Biochemist: A glycine sits in the middle of this site, leaving a patch of helix with no side chain. The target is a TetR/AcrR family transcriptional regulator from Alphaproteobacteria.

Its sequence is: MKRKPQEEVQTRIVNAVTKVASERGIGGTSMANVAKAARVSAGTLYLHFASKEDMLQKAYLSVKHAFHDKLMQSIQDAKTPEIAIKALWNALLEFQTARPTAFLYLEYAGAAQVLTEAQRAQVAPLQQDVNEPIRLAIEQGTITVSLDIATNLLIGSAMHLARKHALAGTAIPADEADQTYARVWAALTLQQT

The starting minibinder is: DDDDDDNEERRADILMLLAAMLSFYWFFGEPPTPETARFMRALLRELEELDDDDDDDDDDDDD

Here is the predicted structure of the unmutated complex.
Amino acid sequence: MKRKPQEEVQTRIVNAVTKVASERGIGGTSMANVAKAARVSAGTLYLHFASKEDMLQKAYLSVKHAFHDKLMQSIQDAKTPEIAIKALWNALLEFQTARPTAFLYLEYAGAAQVLTEAQRAQVAPLQQDVNEPIRLAIEQGTITVSLDIATNLLIGSAMHLARKHALAGTAIPADEADQTYARVWAALTLQQT
Amino acid sequence: DDDDDDNEERRADILMLLAAMLSFYWFFGEPPTPETARFMRALLRELEELDDDDDDDDDDDDD
Repeated sequence: MKRKPQEEVQTRIVNAVTKVASERGIGGTSMANVAKAARVSAGTLYLHFASKEDMLQKAYLSVKHAFHDKLMQSIQDAKTPEIAIKALWNALLEFQTARPTAFLYLEYAGAAQVLTEAQRAQVAPLQQDVNEPIRLAIEQGTITVSLDIATNLLIGSAMHLARKHALAGTAIPADEADQTYARVWAALTLQQT
Repeated sequence: DDDDDDNEERRADILMLLAAMLSFYWFFGEPPTPETARFMRALLRELEELDDDDDDDDDDDDD
């Protein structure tokens, strides 16, 4: 009896947002079709969200924090930056397997730039946590490119592989993931020519 | 033969790296920094050189 019904309803609405947006895109997402998918009235939906924009933003932040928690859990026992970076990369793929519509929502809403500048500043510390092992590997000389290039390649390669399989509705084969990571790691550690 | 295998492997590496970087920009909706854009252009130049070397080295029909 100590469950929080509002929290459970918000979770159901967030899941409905990610499902609707994955099927229709951000532009095709409406308060009406989210309310239907979440099995709530439009009035209930407006009690939680002031507008479609507010709903899309709060759903993004909710999924982003859940994703961040998964990433941080994956590295809590990592002994070196190299181990942590690989664990983060694999946790990205694991989150996508467990929650493919949520992952697609991050991609679509990110591309549509649904967050305001203030909201992007609110989530920026989450990115610093992910950047920390990469920054350490750069400081140690293991990674030979800038933080910007390293994060681009690590995040982008995982997103590319994840999007490919999420759209196909298939699991990511372990050998394909290993090969992709190896290619990225070689690029991150390449000596200059 | 070893050079051809290395070129094919390098071509595949470059294509995967470019796909990753394009996916990053698509996901975040932000333009590349000048440094990252230079990195991508260097990859594109290397890919073009690998294609030209394959055409010129083994199948020179001009002479």

How do they meet?

Structural biologist: Every structure and outcome here comes from a prediction, so effects on binding are informed guesses rather than measurements. The binder's first helix crosses that glycine, the target's Gly156, while its second lies by the target's Asp148 and Ile149. Residues we number above 100 all belong to the target, and the rest to the binder.

Biochemist: The first candidate has aspartate in place of Glu9, which makes no steady contact with the target.

Structural biologist: It scores about level with the starting design, which stays. Asp9 finds no lasting partner either, and the charge is unchanged, though Phe27 loses contact with Leu106.

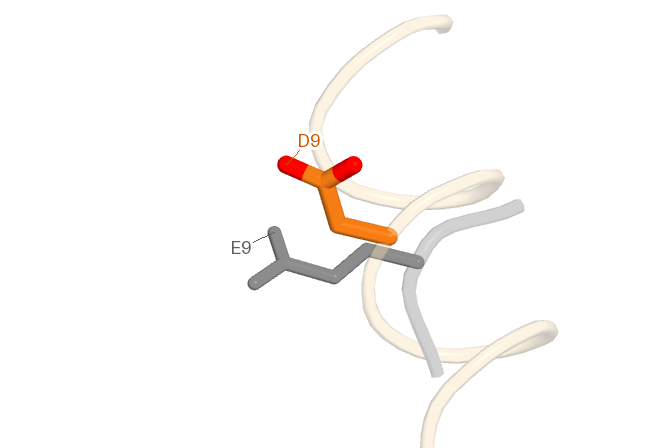
Aspartate in place of Glu9, with the old side chain gray and the new one orange; target residues, blue in these close-ups, are too distant to appear. The close-ups each come from a single predicted structure, whose polar contacts are dashed; the description keeps to bonds found in a majority of the models.

Biochemist: What about tyrosine in place of Met21 and asparagine in place of Phe28? The methionine rests against Asn152 and Leu153, the phenylalanine against Ile155.

Structural biologist: That candidate scores far below the start, with no reliable placement on the target. A rigid ring may crowd position 21, or a small polar group may poorly replace Phe28.

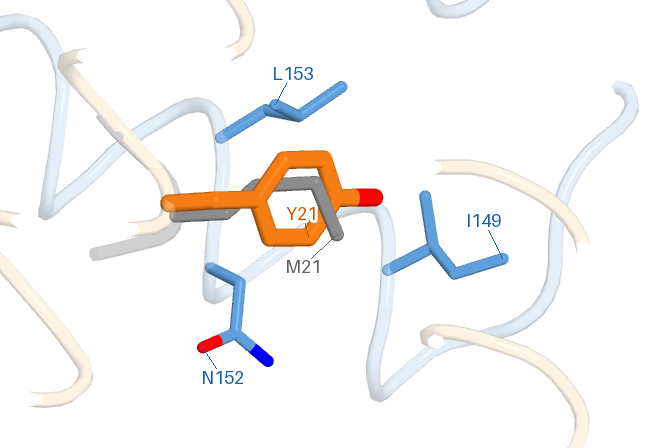
Tyrosine in place of Met21, near the target's Ile149, Asn152 and Leu153.

Biochemist: Next come serine in place of Ala12, which grazes Arg183, and valine in place of Phe24, which lies against Thr151, Asn152 and Ile155.

Structural biologist: The pair scores below the start, and its position is uncertain. Valine probably cannot span the surface the ring covers, although the serine could also contribute.

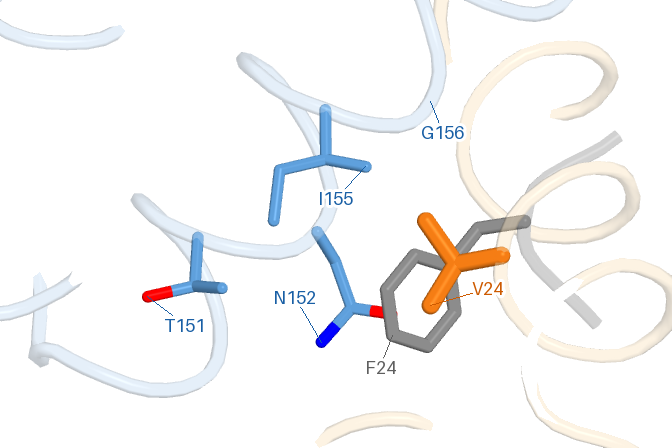
Valine in place of Phe24, near the target's Thr151, Asn152 and Ile155.

Biochemist: And tyrosine in place of that same Phe24, with threonine in place of Asp13, which forms a salt bridge with Arg183?

Structural biologist: This scores above the start and becomes the best design so far. Thr13 hydrogen-bonds to Arg183 and packs against it. Tyr24 keeps Asn152 and Ile155 but not Thr151, and Phe28 loses Ile155. Retaining a ring and a polar partner for the arginine may suit the site, but neither substitution can take the credit alone.

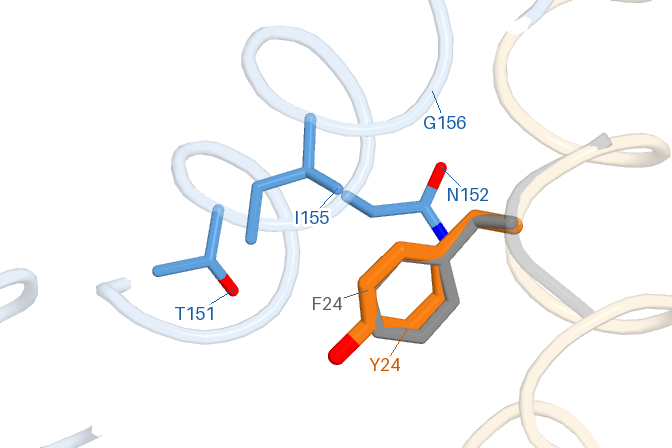
Tyrosine in place of Phe24, near the target's Asn152, Ile155 and Gly156.

Biochemist: From there, take glutamate in place of Thr13, Arg183's new partner, and tyrosine in place of Thr36, which hydrogen-bonds to Asp148.

Structural biologist: The result is far below the best design so far, with no trustworthy binding arrangement. Glutamate could in principle pair with arginine, so I suspect the bulky tyrosine between the second helix and the target, though the effects are entangled.

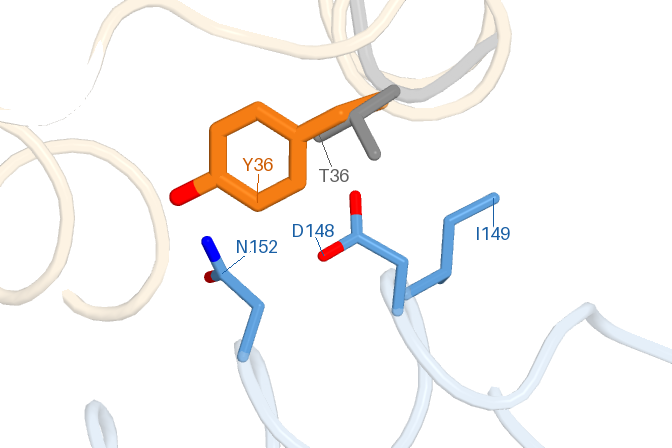
Tyrosine in place of Thr36, overlaid on the earlier design's pose near the target's Asp148, Ile149 and Asn152.

Biochemist: Suppose we have leucine in place of Thr13, beside Arg183, and methionine in place of Tyr24, against Asn152 and Ile155.

Structural biologist: Those score far below the best design so far, and the docking is unresolved. Leucine's side chain cannot hydrogen-bond to the arginine, and flexible methionine lacks a flat ring. Either loss could matter.

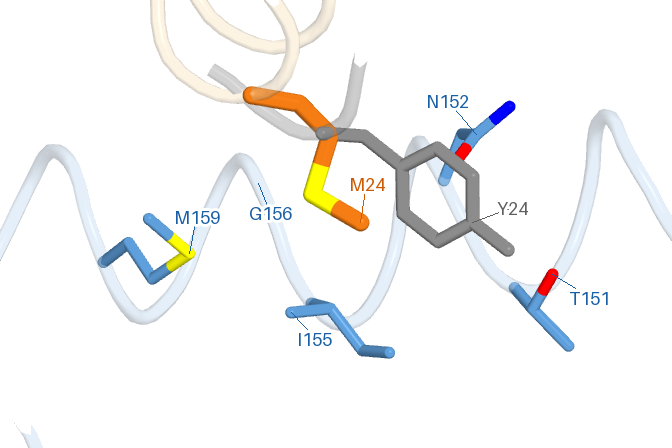
Methionine in place of Tyr24, near the target's Asn152, Ile155 and Met159.

Biochemist: Ala20 sits on Gly156 and Ser157, and Met21 on Asn152 and Leu153. How about valine in place of Ala20 and aspartate in place of Met21?

Structural biologist: The candidate lands far below the best design so far, without a dependable pose. Branched valine may hold the helices apart, while aspartate would put a charge against a greasy leucine.

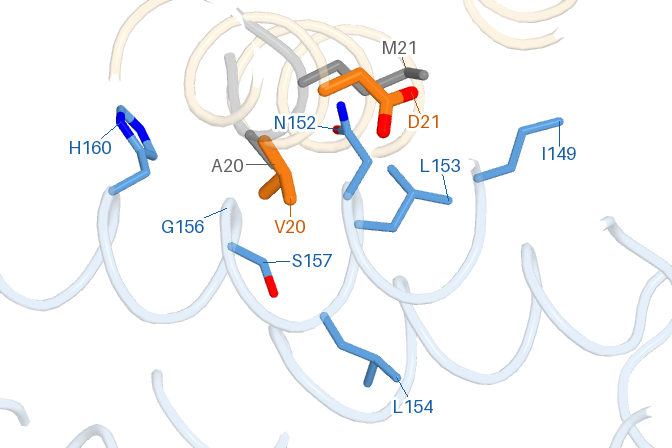
Valine in place of Ala20 and aspartate in place of Met21, overlaid on the earlier pose near the target's Leu153, Gly156 and Ser157.

Biochemist: Consider methionine in place of Phe27, which touches Glu107 and Met159, plus isoleucine in place of Glu35, which hydrogen-bonds to Ser146 and contacts Ile149.

Structural biologist: Together they score below the best design so far. Met27 keeps both neighbors and Ile35 keeps Ile149, but the bond to Ser146 disappears. That loss, or the missing ring, may account for it.

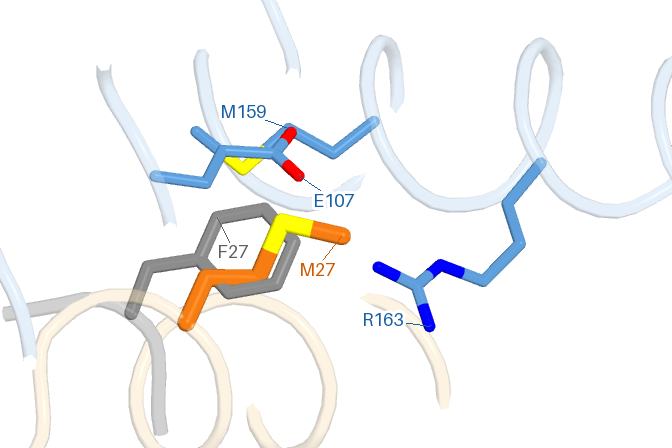
Methionine in place of Phe27, near the target's Glu107, Met159 and Arg163.

Biochemist: Leu17 packs against Leu153, Val184 and Ala187. What happens with isoleucine in place of Leu17 and valine in place of Thr36, Asp148's hydrogen-bond partner?

Structural biologist: They score far below the best design so far. Ile17 retains only Leu153, and Val36 just brushes Asp148 and Ile149. Phe39 also loses Leu153, and Glu35 comes near the similarly charged Asp148. Branching next to the backbone may fit poorly at either position.

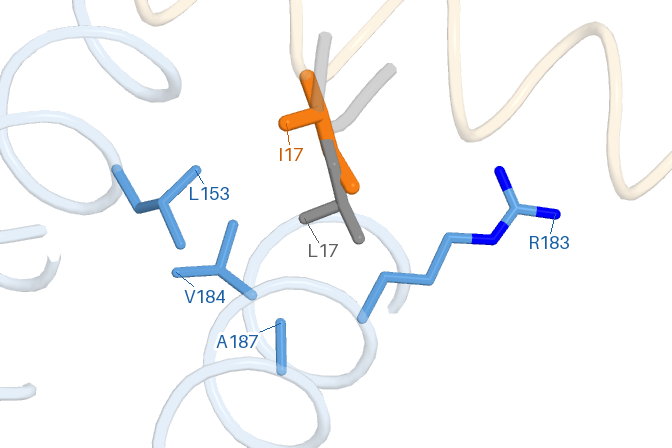
Isoleucine in place of Leu17, near the target's Leu153, Val184 and Ala187.

Biochemist: Now a single substitution: phenylalanine in place of Ala20, over Gly156 and Ser157.

Structural biologist: Far below the best design so far. The ring keeps those neighbors and adds His160, Thr180 and Val184, but Met16 loses Val184 and Ala19 loses His160. The glycine presumably allows a close approach that a large side chain disrupts, however much it touches.

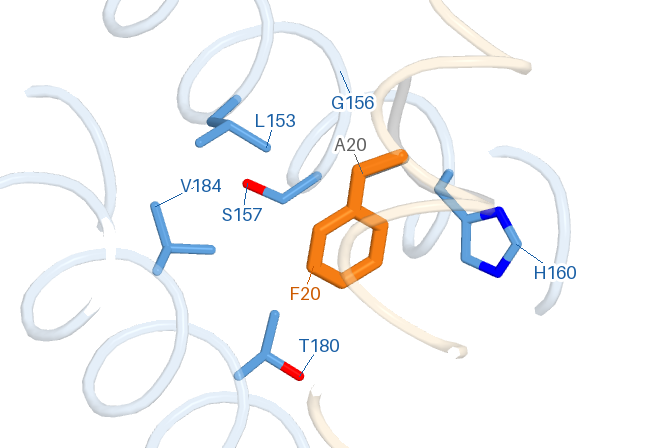
Phenylalanine in place of Ala20, near the target's Gly156, Ser157, His160 and Val184.

Biochemist: And histidine in place of Tyr24, the ring against Asn152 and Ile155?

Structural biologist: It too scores far below the best design so far. His24 keeps both contacts and even hydrogen-bonds to Asn152, so the contacts do not explain the drop. Perhaps a smaller, more polar ring covers Ile155 less well.

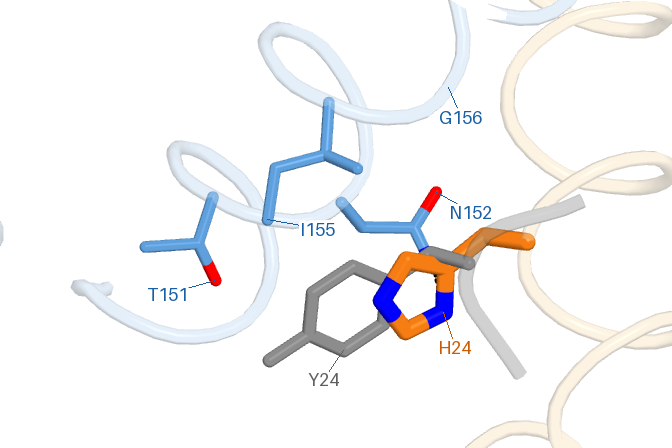
Histidine in place of Tyr24, near the target's Asn152 and Ile155.

Biochemist: Then there is leucine in place of Met16, which leans on Arg183 and Val184.

Structural biologist: This one scores above the best design so far and takes over. Leu16 keeps Arg183 and trades Val184 for Thr180. Leucine favors helices and has less flexibility to surrender on binding, which may explain the predicted gain.

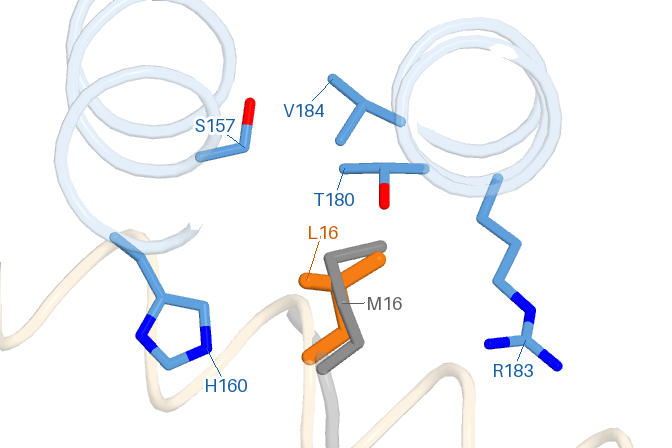
Leucine in place of Met16, near the target's Thr180, Arg183 and Val184.

Biochemist: In that design Thr36 only skims Asp148, Ile149 and Asn152, while Phe39 covers Ile149 and Leu153. What of alanine in place of Thr36 and tyrosine in place of Phe39?

Structural biologist: The pair scores above the best design so far, and both carry forward. Ala36 lightly touches Ile149 and Asn152, Tyr39 keeps the old ring's contacts, and Phe27 gains Phe103. A small residue may let the second helix settle, consistent with the tyrosine and valine candidates at 36, but Tyr39 could be responsible instead.

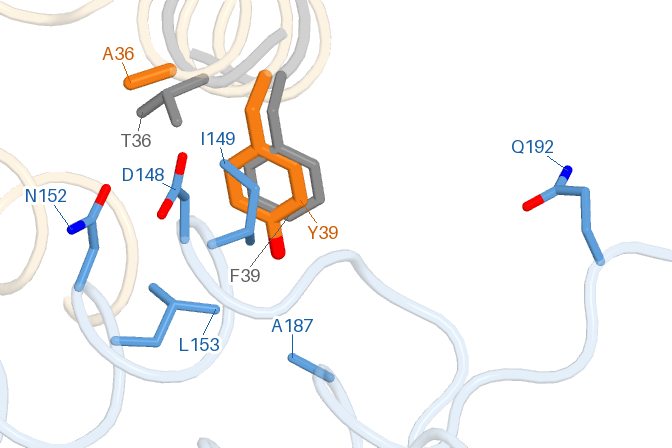
Tyrosine in place of Phe39 and alanine in place of Thr36, near the target's Ile149, Asn152 and Leu153.

Biochemist: Take phenylalanine in place of Leu16, against Thr180 and Arg183, and aspartate in place of Phe27, now among Phe103, Leu106, Glu107 and Met159.

Structural biologist: That falls far below the best design so far. Asp27 forms a salt bridge with Arg163 but keeps only Met159 of its old neighbors. Phe16 contacts Ser157, Thr180 and Val184. Elsewhere Thr33 gains a hydrogen bond to Asp148, while Leu17 loses Val184 and Ala20 loses Leu153. The new polar contacts probably cannot repay the lost hydrophobic packing.

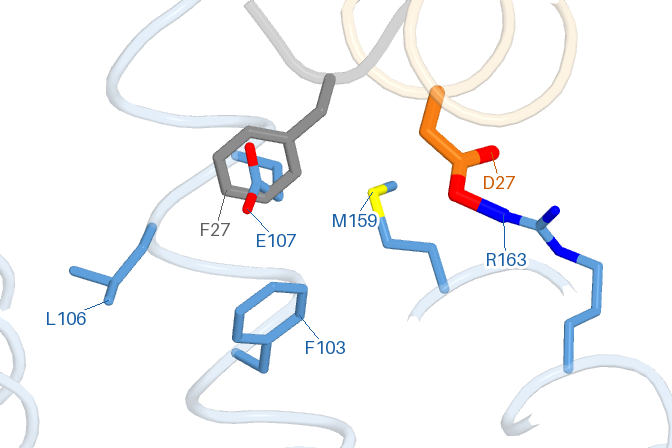
Aspartate in place of Phe27, near the target's Phe103, Leu106, Met159 and Arg163.

Biochemist: How about isoleucine in place of Met21, on Asn152 and Leu153, with arginine in place of Trp26, which hardly reaches Glu107?

Structural biologist: The candidate scores above the best design so far and replaces it. Ile21 packs against Leu153 alone. Arg26 makes a salt bridge with Glu107, despite approaching the positive Arg163. The charge pair, the compact hydrophobic side chain, or both may help.

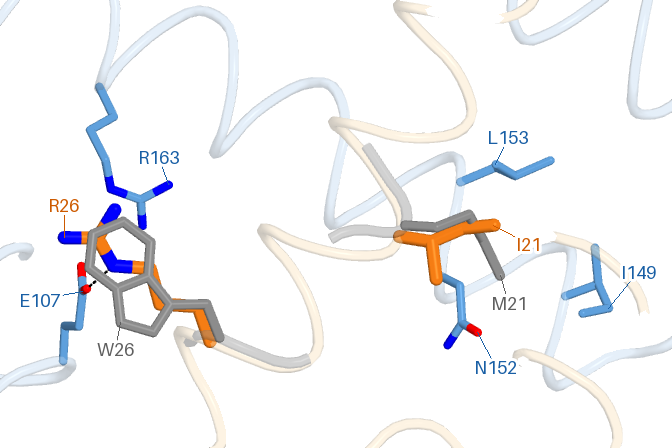
Isoleucine in place of Met21 and arginine in place of Trp26, near the target's Glu107, Leu153 and Arg163.

Biochemist: Glu9 now has a salt bridge with Arg183, and Ser23 lies against Gly156 and His160. What about tryptophan in place of Glu9 and glutamine in place of Ser23?

Structural biologist: They score about even with the best design so far, which stands. Trp9 packs against Arg183 and makes a backbone hydrogen bond with it, and Thr13 regains its hydrogen bond to that arginine. Gln23 touches Met159 and His160. These contacts may simply offset those given up.

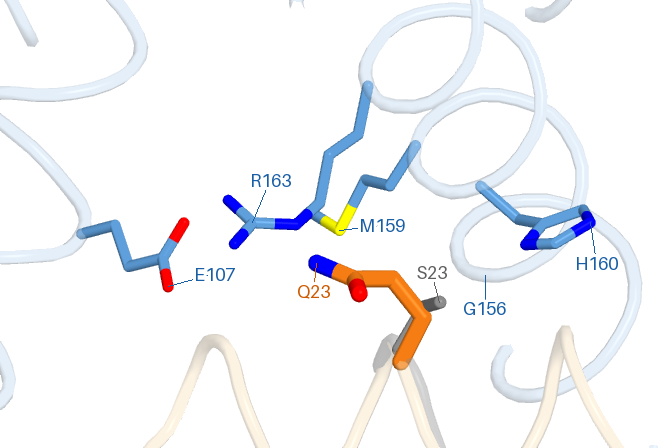
Glutamine in place of Ser23, near the target's Gly156, Met159 and His160.

Biochemist: So which design is best overall?

Structural biologist: The one carrying Thr13, Leu16, Ile21, Tyr24, Arg26, Ala36 and Tyr39. It scores far above the start, and its interface is predicted with confidence.

Its sequence is: DDDDDDNEERRATILLLLAAILSYYRFFGEPPTPEAARYMRALLRELEELDDDDDDDDDDDDD

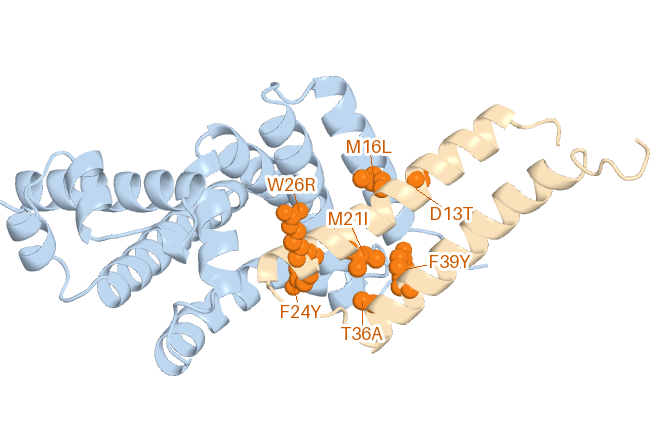
The final complex, with the target pale blue, the binder pale orange and side chains that differ from the start as orange spheres.

Biochemist: What does this target want from a binder?

Structural biologist: The predictions favor a tiny residue at binder position 20, over the target's Gly156, flanked by aliphatic side chains: leucine at 16 by Thr180, leucine at 17 against Leu153, Val184 and Ala187, and isoleucine at 21 on Leu153. They favor large aromatic rings at 24 by Ile155, at 27 by Phe103 and Met159, and at 39 over Ile149 and Leu153.

Around that core, the preferred design has threonine at 13 beside Arg183, arginine at 26 for Glu107, glutamate at 35 for Ser146 and alanine at 36, though these were changed only in pairs. Position 9 appears tolerant. The clearest things to avoid are bulk at 20 and histidine at 24. Paired substitutions also argue against a ring at 21 or 36, a short or flexible residue at 24, and an acid at 21 or 27.